Interviewer: The target is a phage envelope protein, or possibly one domain of it: MFTIEQIKEAHAKVQSGADFPNYIQDLIILGVKGYDTFVHDGHVEYFGVNNYNVTSDEKYDEIKVESFPNKERFIEFLVMHQDGQTDYLTFCNHAAQCGIAKWRVDIIEMTCTYFDKDDNEILIEKIPG

The starting binder is an antibody Fv, numbered sequentially along each chain: VH: QVQLQHSGGGLEQPGGSLRISCAASGFNVGYSWMSWVRQAPGKGLQWVSTIYSGGGLTHYADSVRGRFTVSRDTSKNMVYLQMNSLRVEDTALYYCVKTRLLKEFWGQGTLVTVSS VL: DIQMTQSPATLSVSPGETVTLSCRASQSVKKFLAWYRHKAGQAPMILVSGASDRASGAPARFSGSGYGTEFTLTITSLQSEDFAVYYCLQDYSDLRTFGQGTKVEVK

Here is the predicted structure of the unmutated complex.
């Protein structure tokens, strides 16, 4: 059963986005099947087999996630972020403004899915393997 | 504004080598997924290769794997396709593409002709 | 490889008509399917991604649907710039593949 400490050790090796594939491989070795990142405070829930999960600490002071999603506006902000125009916390604030409550990385399917507060899928992207 | 400018196309003989280039402006190629897509005369579109953001992850169509290499130079904001062991069937118009599916930008294409 | 098969190969229609183009995958690509319009002398333009998400800048008359192996693109009220070749693309596997294209031409 993997622990938050093991995940923190794997994440500590990440110096840039170029290390993401290696990080994903470390998570696979630990038995992680995926993780949810929660926009309101930045904590992460990691999933394993048999409904095993562990949760990280919060990463920032709570921000308000809007109750109604705005998919079109979120896509604009996501593209800005993917083009390197915003840092991580700025992106989280943009996601919150657009009603995005969490995103899920699924390591088996290699997808990133964005959800509103009611767990409705707003957007899904394929992650290159 | 995003612009993709092609260079390096031309005529080669089978077995030869050619490098084609794509100069990008309006964005940083290091943060973007950059692809090569080609269209042979009278044929449809074929994805050739992609180089992904951040690292050295690349993918190739089976027909070019081992012969073509996609790369980039972030200091010059350039994307390259090195084409070795050229075959007649590599004759095509080659497009450079900023390919992230939410937004795409395509260059004008550069013609590569392979004939004896 | 995941083979993408488009139908019909050619469609002859008048301006203002509504048309539906089909794309079939040889195995499930879930919703990871895109549609492109390619006018002669221009670079291709993405219209739809994720089976049904209209791309930024794509006209509202384009809509996509489907999941798994069967997908459609609907074009309402054809405009002059819509007489072109249309391609579907699967982006599910690392080996992205286009369909062979559907030519939409004026009747």
């Amino acid at each position: 059963m993997f622990t938050i400490e093991q995940i923190k050790e794997a994440h500590a090796k990440v110096q840039s986005g170029a290390d993401f594939p290696n990080y994903i491989q470390d998570l696979i070795i630990l038995g992680v099947k995926g993780y949810d990142t929660f926009v309101h405070d930045g904590h992460v829930e990691y999933f394993g087999v048999n409904n095993y999960n562990v949760t990280s600490d919060e990463k920032y002071d709570e921000i308000k996630v809007e109750s109604f999603p705005n998919k079109e506006r979120f896509i604009e902000f996501l593209v800005m972020h993917q083009d390197g125009q915003t840092d991580y916390l700025t992106f989280c604030n943009h996601a919150a403004q657009c009603g995005i409550a969490k995103w899920r990385v699924d390591i088996i399917e290699m997808t990133c899915t964005y959800f509103d507060k009611d767990d409705n899928e707003i957007l899904i992207e394929k992650i290159p393997g | 504004q995003v612009q993709l400018q092609h260079s390096g196309g031309g005529l080669e003989q089978p077995g030869g080598s050619l490098r084609i280039s794509c100069a990008a402006s309006g964005f940083n190629v290091g943060y973007s997924w950059m692809s090569w897509v080609r269209q042979a005369p009278g044929k449809g579109l074929q994805w050739v290769s992609t180089i992904y953001s951040g690292g050295g992850l690349t993918h190739y169509a089976d027909s070019v794997r081992g012969r073509f290499t996609v790369s980039r130079d972030t200091s010059k904001n350039m994307v390259y396709l090195q084409m070795n062991s050229l075959r007649v069937e590599d004759t095509a118009l080659y497009y450079c593409v900023k390919t992230r599916l939410l937004k795409e930008f395509w260059g004008q294409g550069t013609l590569v002709t392979v004939s004896s | 490889d995941i083979q993408m098969t488009q139908s019909p190969a050619t469609l002859s229609v008048s301006p203002g008509e509504t048309v539906t183009l089909s794309c079939r995958a040889s195995q499930s690509v879930k919703k990871f399917l895109a549609w492109y319009r390619h006018k002669a002398g221009q670079a291709p333009m993405i219209l739809v991604s994720g089976a049904s998400d209209r791309a930024s800048g794509a006209p509202a008359r384009f809509s996509g649907s489907g999941y798994g192996t069967e997908f459609t693109l609907t074009i309402t009220s054809l405009q002059s710039e819509d007489f072109a070749v249309y391609y579907c693309l699967q982006d599910y596997s690392d080996l992205r593949t286009f369909g062979q294209g559907t030519k939409v031409e004026v009747k």

Where does it sit?

Designer: Heavy-chain CDR-H3 meets a target helix bearing Ile75, Leu78, Val79 and Gln82, while CDR-H1 and CDR-H2 cover Pro128. The light chain lies across the strands around Thr111, Ile124 and Lys126. These structures and every shift in binding are computed, with no measurement to confirm them.

Interviewer: The first round pairs heavy-chain K103S with light-chain Y92R. Lys103 grazes the target's Val79, and Tyr92 lies against Lys126, with a backbone hydrogen bond. What happens?

Designer: Predicted affinity rises, making this the baseline. Ser103 settles against Val79, Arg92 forms a salt bridge and hydrogen bond with Glu109, and light-chain Asp91 and Ser93 engage Lys126. Better charge pairing may help, though either mutation could be responsible.

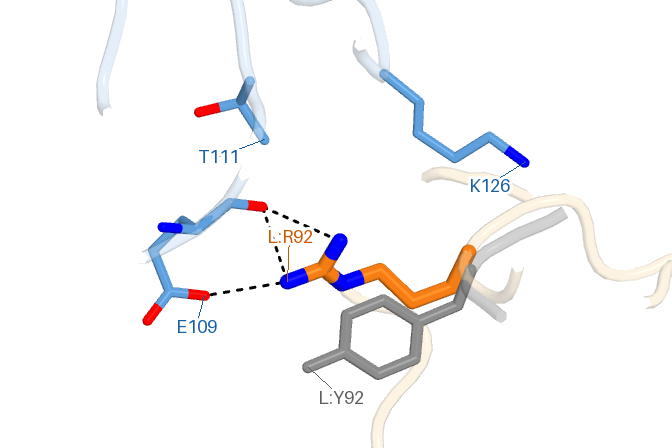
Light-chain Y92R is shown with the old side chain gray, the new one orange, and target Glu109, Thr111 and Lys126 blue. These views use one predicted model apiece and draw its polar contacts as dashes; the description keeps to bonds found in a majority of the models.

Interviewer: What about light-chain F32Y and D53A? Phe32 covers the target's Thr111 and Ile124 through Lys126, and Asp53 pairs with Lys71.

Designer: The variant scores far below the baseline, and its placement becomes uncertain. Burying a hydroxyl or losing the salt bridge could be costly.

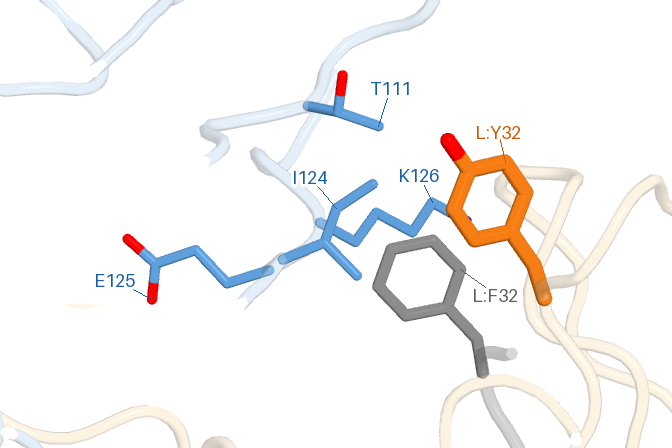
Light-chain F32Y appears with target Thr111, Ile124, Glu125 and Lys126.

Interviewer: And heavy-chain R100D with light-chain S93G? Arg100 hydrogen-bonds to the target's Gln82, and Ser93 makes a backbone bond with Lys126.

Designer: Predicted affinity falls sharply. Gly93 keeps its bond, but Asp100 finds no stable partner, and heavy-chain Lys98 and Ser103 lose Asp83 and Val79. A short acid probably suits this acidic neighborhood poorly.

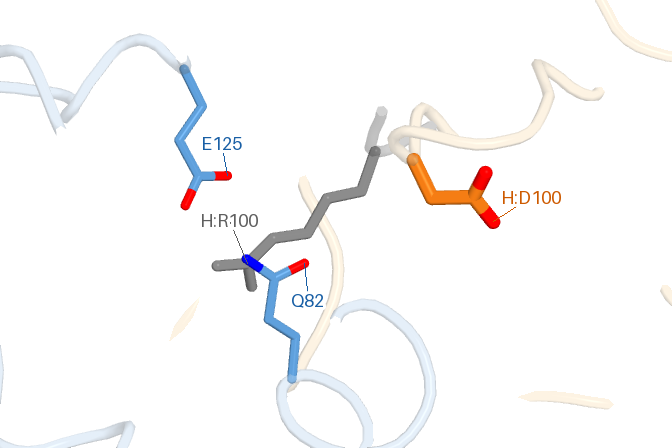
Heavy-chain R100D is drawn beside target Gln82 and Glu125.

Interviewer: Next come heavy-chain G55S and light-chain D53E. Gly55 skims the target's Ala18, while Asp53 pairs with Lys71.

Designer: This underperforms in silico. Ser55 touches Gly17 and Ala18, and Glu53 keeps the salt bridge, but heavy-chain Leu57 leaves Pro128. Replacing a flexible glycine may shift CDR-H2.

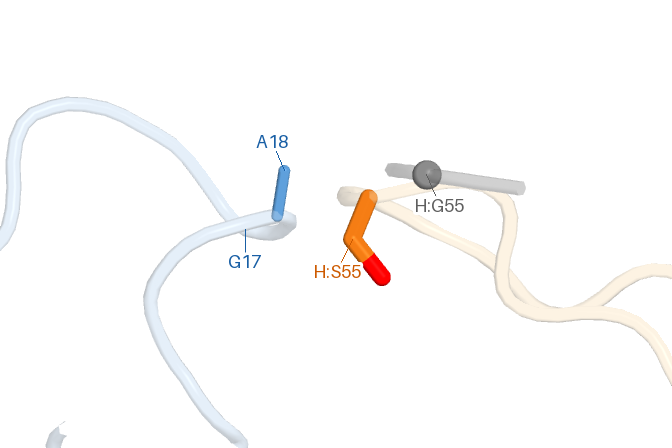
Heavy-chain G55S is shown with target Gly17 and Ala18.

Interviewer: How about light-chain K31E and F32L? Lys31 touches the target's Ile124 and pairs with Glu121, but sits near Lys71. Phe32 still spans the strands.

Designer: The variant is predicted to bind more tightly and becomes the baseline. Both new residues touch Ile124. Glu31 exchanges repulsion near Lys71 for repulsion near Glu121, and Leu32 covers less surface, so the contacts don't readily explain the gain.

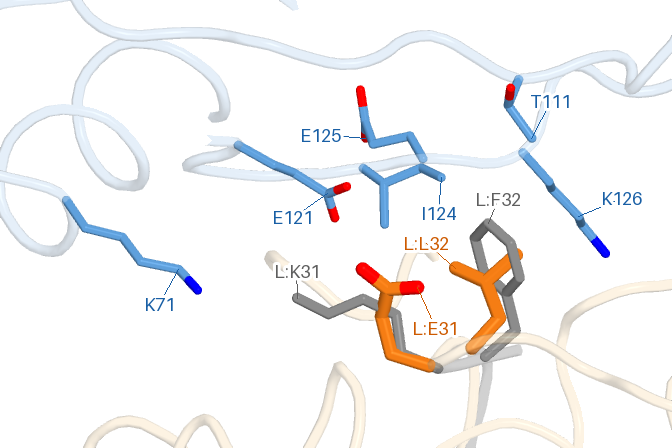
Light-chain F32L and K31E appear with target Lys71, Thr111, Glu121, Ile124, Glu125 and Lys126.

Interviewer: What does heavy-chain Y52D do? Tyr52 rests on the target's Pro128.

Designer: The predicted effect is strongly negative, with no reliable binding arrangement. Aromatic rings stack well against proline, and a small charged group likely cannot substitute.

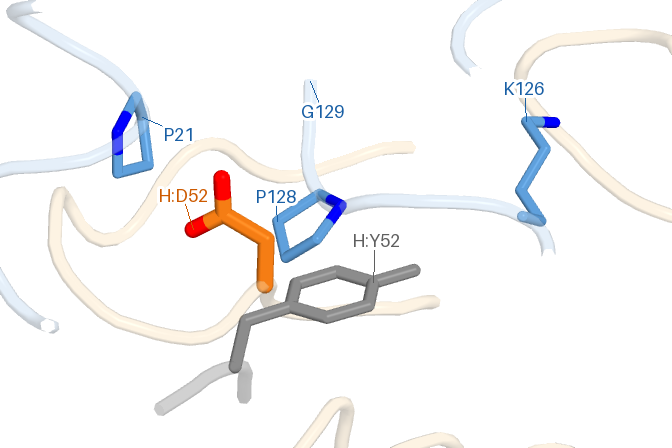
Heavy-chain Y52D is drawn with target Pro21, Lys126, Pro128 and Gly129.

Interviewer: Consider light-chain E31K and R92D. Glu31 touches the target's Ile124 near Glu121, and Arg92 holds Glu109.

Designer: Together they score far below the baseline. Lys31 regains Glu121, and Asp92 makes a backbone bond with Lys126, but the Glu109 bridge disappears. Light-chain Asp91 and Ser93 also release Lys126, suggesting that the charge reversal unsettles CDR-L3.

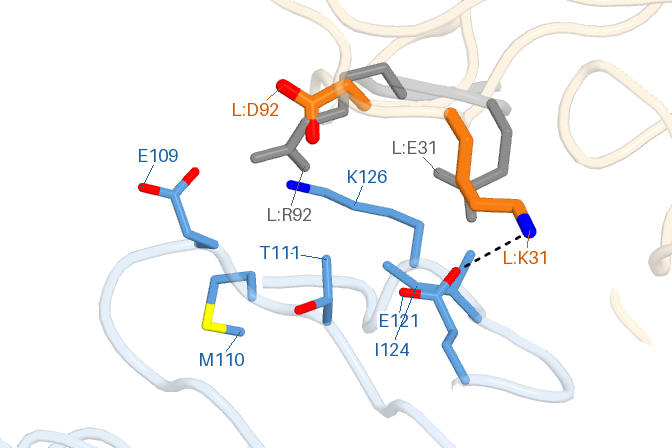
Light-chain R92D and E31K are shown with target Glu109, Met110, Thr111, Glu121, Ile124 and Lys126.

Interviewer: And heavy-chain Y52K with L102W? Tyr52 covers the target's Pro128, and Leu102 nestles among Ile75, Leu78 and Leu123.

Designer: The pair is predicted to bind much more weakly, without a dependable orientation. Lysine offers no ring, and tryptophan may overfill the hydrophobic patch.

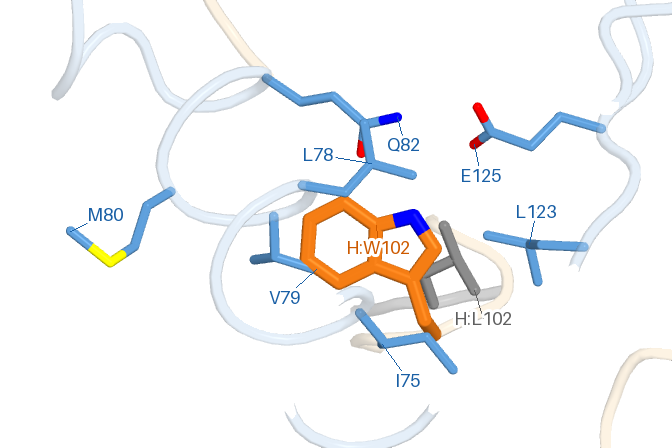
Heavy-chain L102W, overlaid on the earlier pose, appears with target Ile75, Leu78, Val79, Gln82 and Leu123.

Interviewer: What of light-chain L32I, where leucine touches the target's Ile124?

Designer: It outperforms in silico and is carried forward as the baseline. Ile32 leans on Lys126 instead, and heavy-chain Leu57 gains Gly129. Branching nearer the backbone may fit the lysine's hydrocarbon stem better.

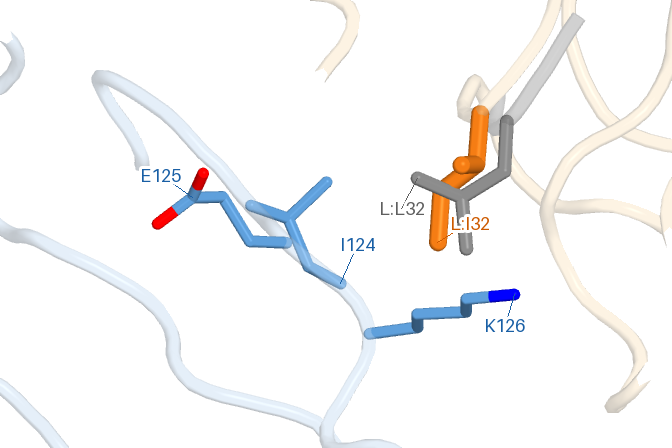
Light-chain L32I is drawn with target Ile124, Glu125 and Lys126.

Interviewer: Now take heavy-chain S103A and light-chain R92G. Ser103 meets the target's Val79, and Arg92 pairs with Glu109.

Designer: Predicted affinity falls steeply, and the docking is unresolved. Glycine cannot form the salt bridge and may loosen the loop, though losing serine's hydroxyl could also matter.

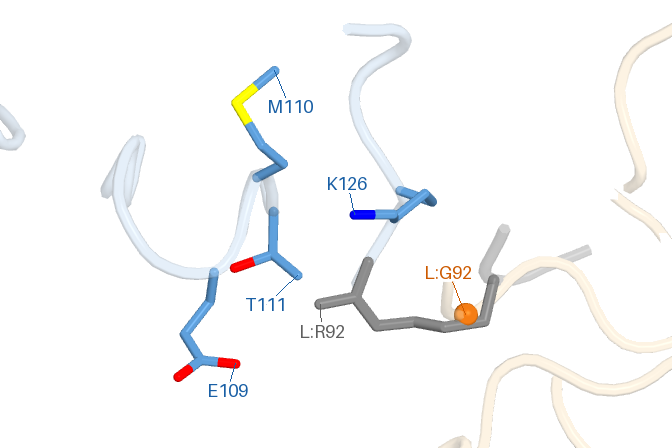
Light-chain R92G is shown with target Glu109, Met110, Thr111 and Lys126.

Interviewer: How do heavy-chain Y52H and R100P fare? Tyr52 sits on the target's Pro128, while Arg100 touches Gln82 and now pairs with Glu125.

Designer: They underperform badly in silico, leaving no trustworthy placement. Histidine is a smaller, more polar ring, and proline removes the charge and may distort CDR-H3.

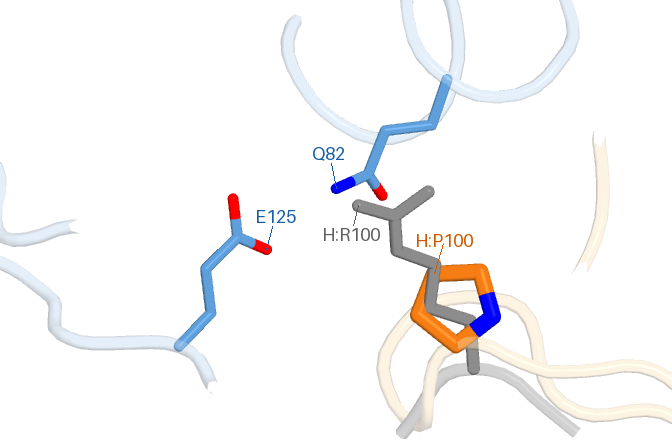
Heavy-chain R100P appears beside target Gln82 and Glu125.

Interviewer: Then there are heavy-chain E104M and light-chain R96H. Glu104 has no lasting target contact, and Arg96 sits near the similarly charged Lys126.

Designer: The variant scores about level, so the baseline stays. Met104 remains unengaged, while His96 and heavy-chain Tyr52 hydrogen-bond to Lys126. Heavy-chain Leu102 loses Leu78, Leu123 and Glu125, perhaps offsetting those gains.

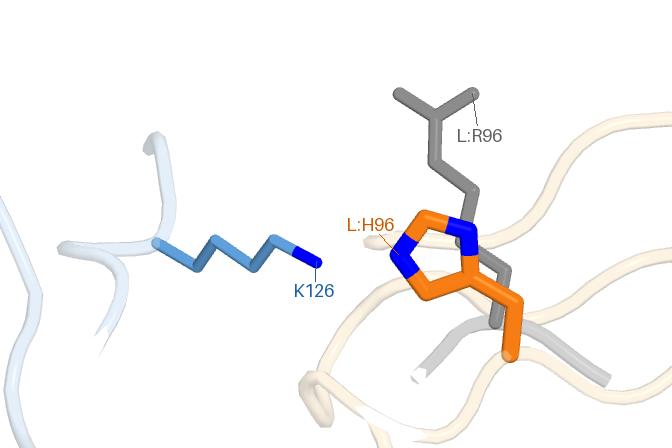
Light-chain R96H is drawn with target Lys126.

Interviewer: What about heavy-chain S103G and light-chain D94N? Ser103 contacts the target's Val79, and Asp94 brushes Lys126 and Gly129.

Designer: The predicted effect is negative. Asn94 hydrogen-bonds to Gly129's backbone, but Gly103 loses Val79, and heavy-chain Leu102 slips from Leu123 and Glu125. A looser CDR-H3 may outweigh the new bond.

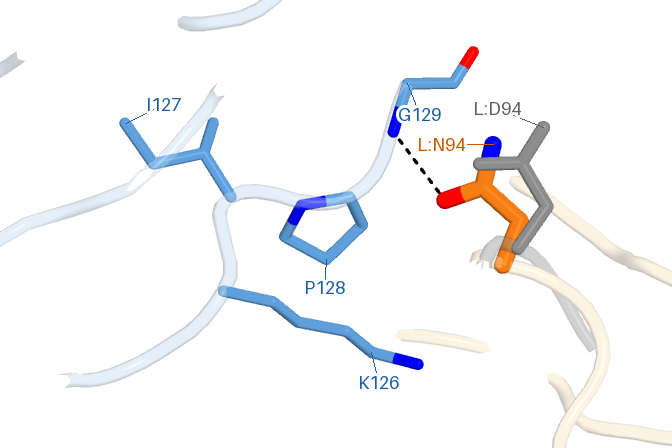
Light-chain D94N is shown with target Lys126, Ile127, Pro128 and Gly129.

Interviewer: And heavy-chain W33D with L102V? Trp33 lies against the target's Lys126 and Pro128, and Leu102 occupies the patch around Leu78.

Designer: Much weaker binding is predicted, and no convincing complex emerges. Aspartate sacrifices a broad aromatic face, while valine may be too short for the patch.

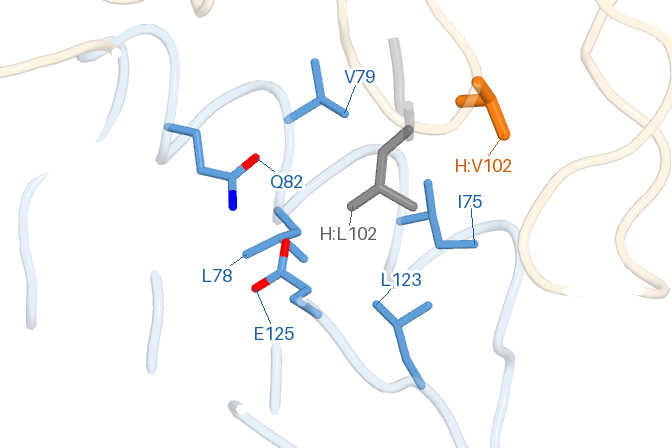
Heavy-chain L102V appears with target Ile75, Leu78, Val79, Gln82, Leu123 and Glu125.

Interviewer: How about heavy-chain Y52M and light-chain S93M? Tyr52 covers the target's Pro128, and Ser93 has its backbone bond with Lys126.

Designer: This scores far below the baseline, with an uncertain position on the target. Methionine may be a poor stand-in for the flat ring at 52, or too bulky at 93.

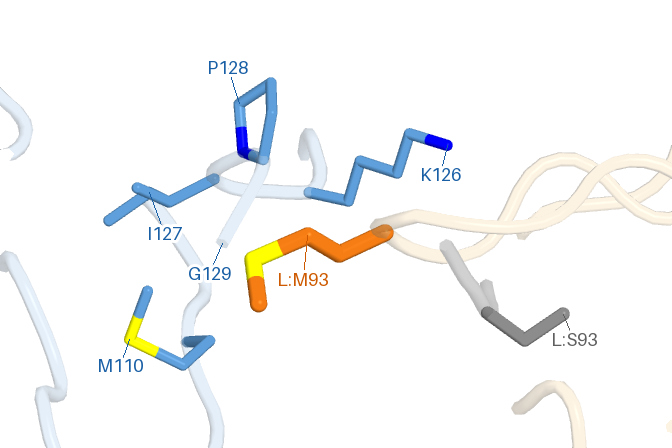
Light-chain S93M, overlaid on the earlier pose, is drawn with target Met110 and Lys126 through Gly129.

Interviewer: What happens with heavy-chain E104M alone, given that Glu104 has no steady partner on the target?

Designer: Predicted affinity is essentially unchanged, and the baseline stands. Met104 also stays clear of the target, which probably explains it, although heavy-chain Tyr52 gains a hydrogen bond to Lys126.

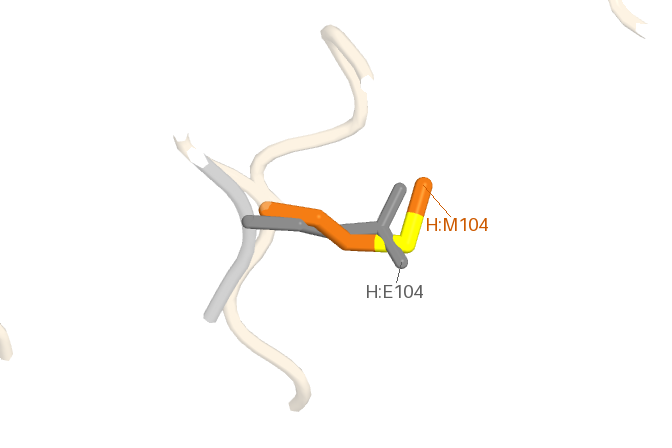
Heavy-chain E104M is shown with no target residue near enough to draw.

Interviewer: Which design comes out best?

Designer: The one carrying heavy-chain K103S and light-chain K31E, F32I and Y92R. It is predicted to bind much more tightly than the start, with moderate confidence in its interface.

Its sequence is: VH: QVQLQHSGGGLEQPGGSLRISCAASGFNVGYSWMSWVRQAPGKGLQWVSTIYSGGGLTHYADSVRGRFTVSRDTSKNMVYLQMNSLRVEDTALYYCVKTRLLSEFWGQGTLVTVSS VL: DIQMTQSPATLSVSPGETVTLSCRASQSVKEILAWYRHKAGQAPMILVSGASDRASGAPARFSGSGYGTEFTLTITSLQSEDFAVYYCLQDRSDLRTFGQGTKVEVK

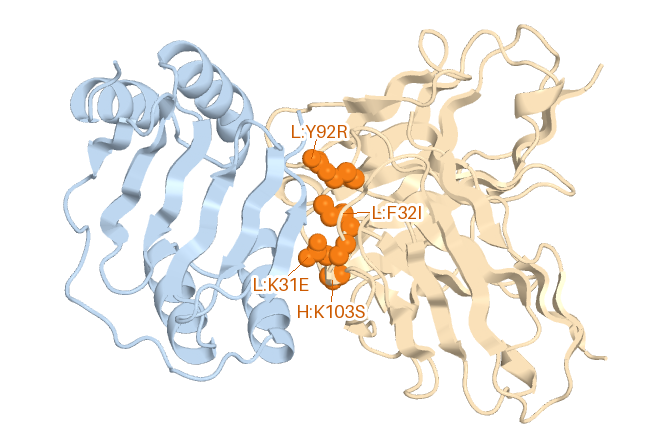
The final complex shows the target pale blue, the binder pale orange, and side chains differing from the start as orange spheres.

Interviewer: So what does this target want?

Designer: On the heavy chain, the predictions favor aromatic Trp33 and Tyr52 over the target's Pro128, a medium-sized hydrophobe like Leu102 among Ile75, Leu78 and Leu123, and small Ser103 beside Val79. Positively charged Lys98 and Arg100 complement Asp83 and Glu125.

On the light chain, they favor branched Ile32 and acidic Asp91 against the target's Lys126, Arg92 facing Glu109, and Asp53 facing Lys71.

They argue against losing heavy-chain Tyr52, resizing Leu102, or putting acids in place of heavy-chain Arg100 or light-chain Arg92. Only the preferences for tyrosine over aspartate at heavy-chain 52 and isoleucine over leucine at light-chain 32 rest on single mutations; the others are inferred from paired changes and modelled contacts.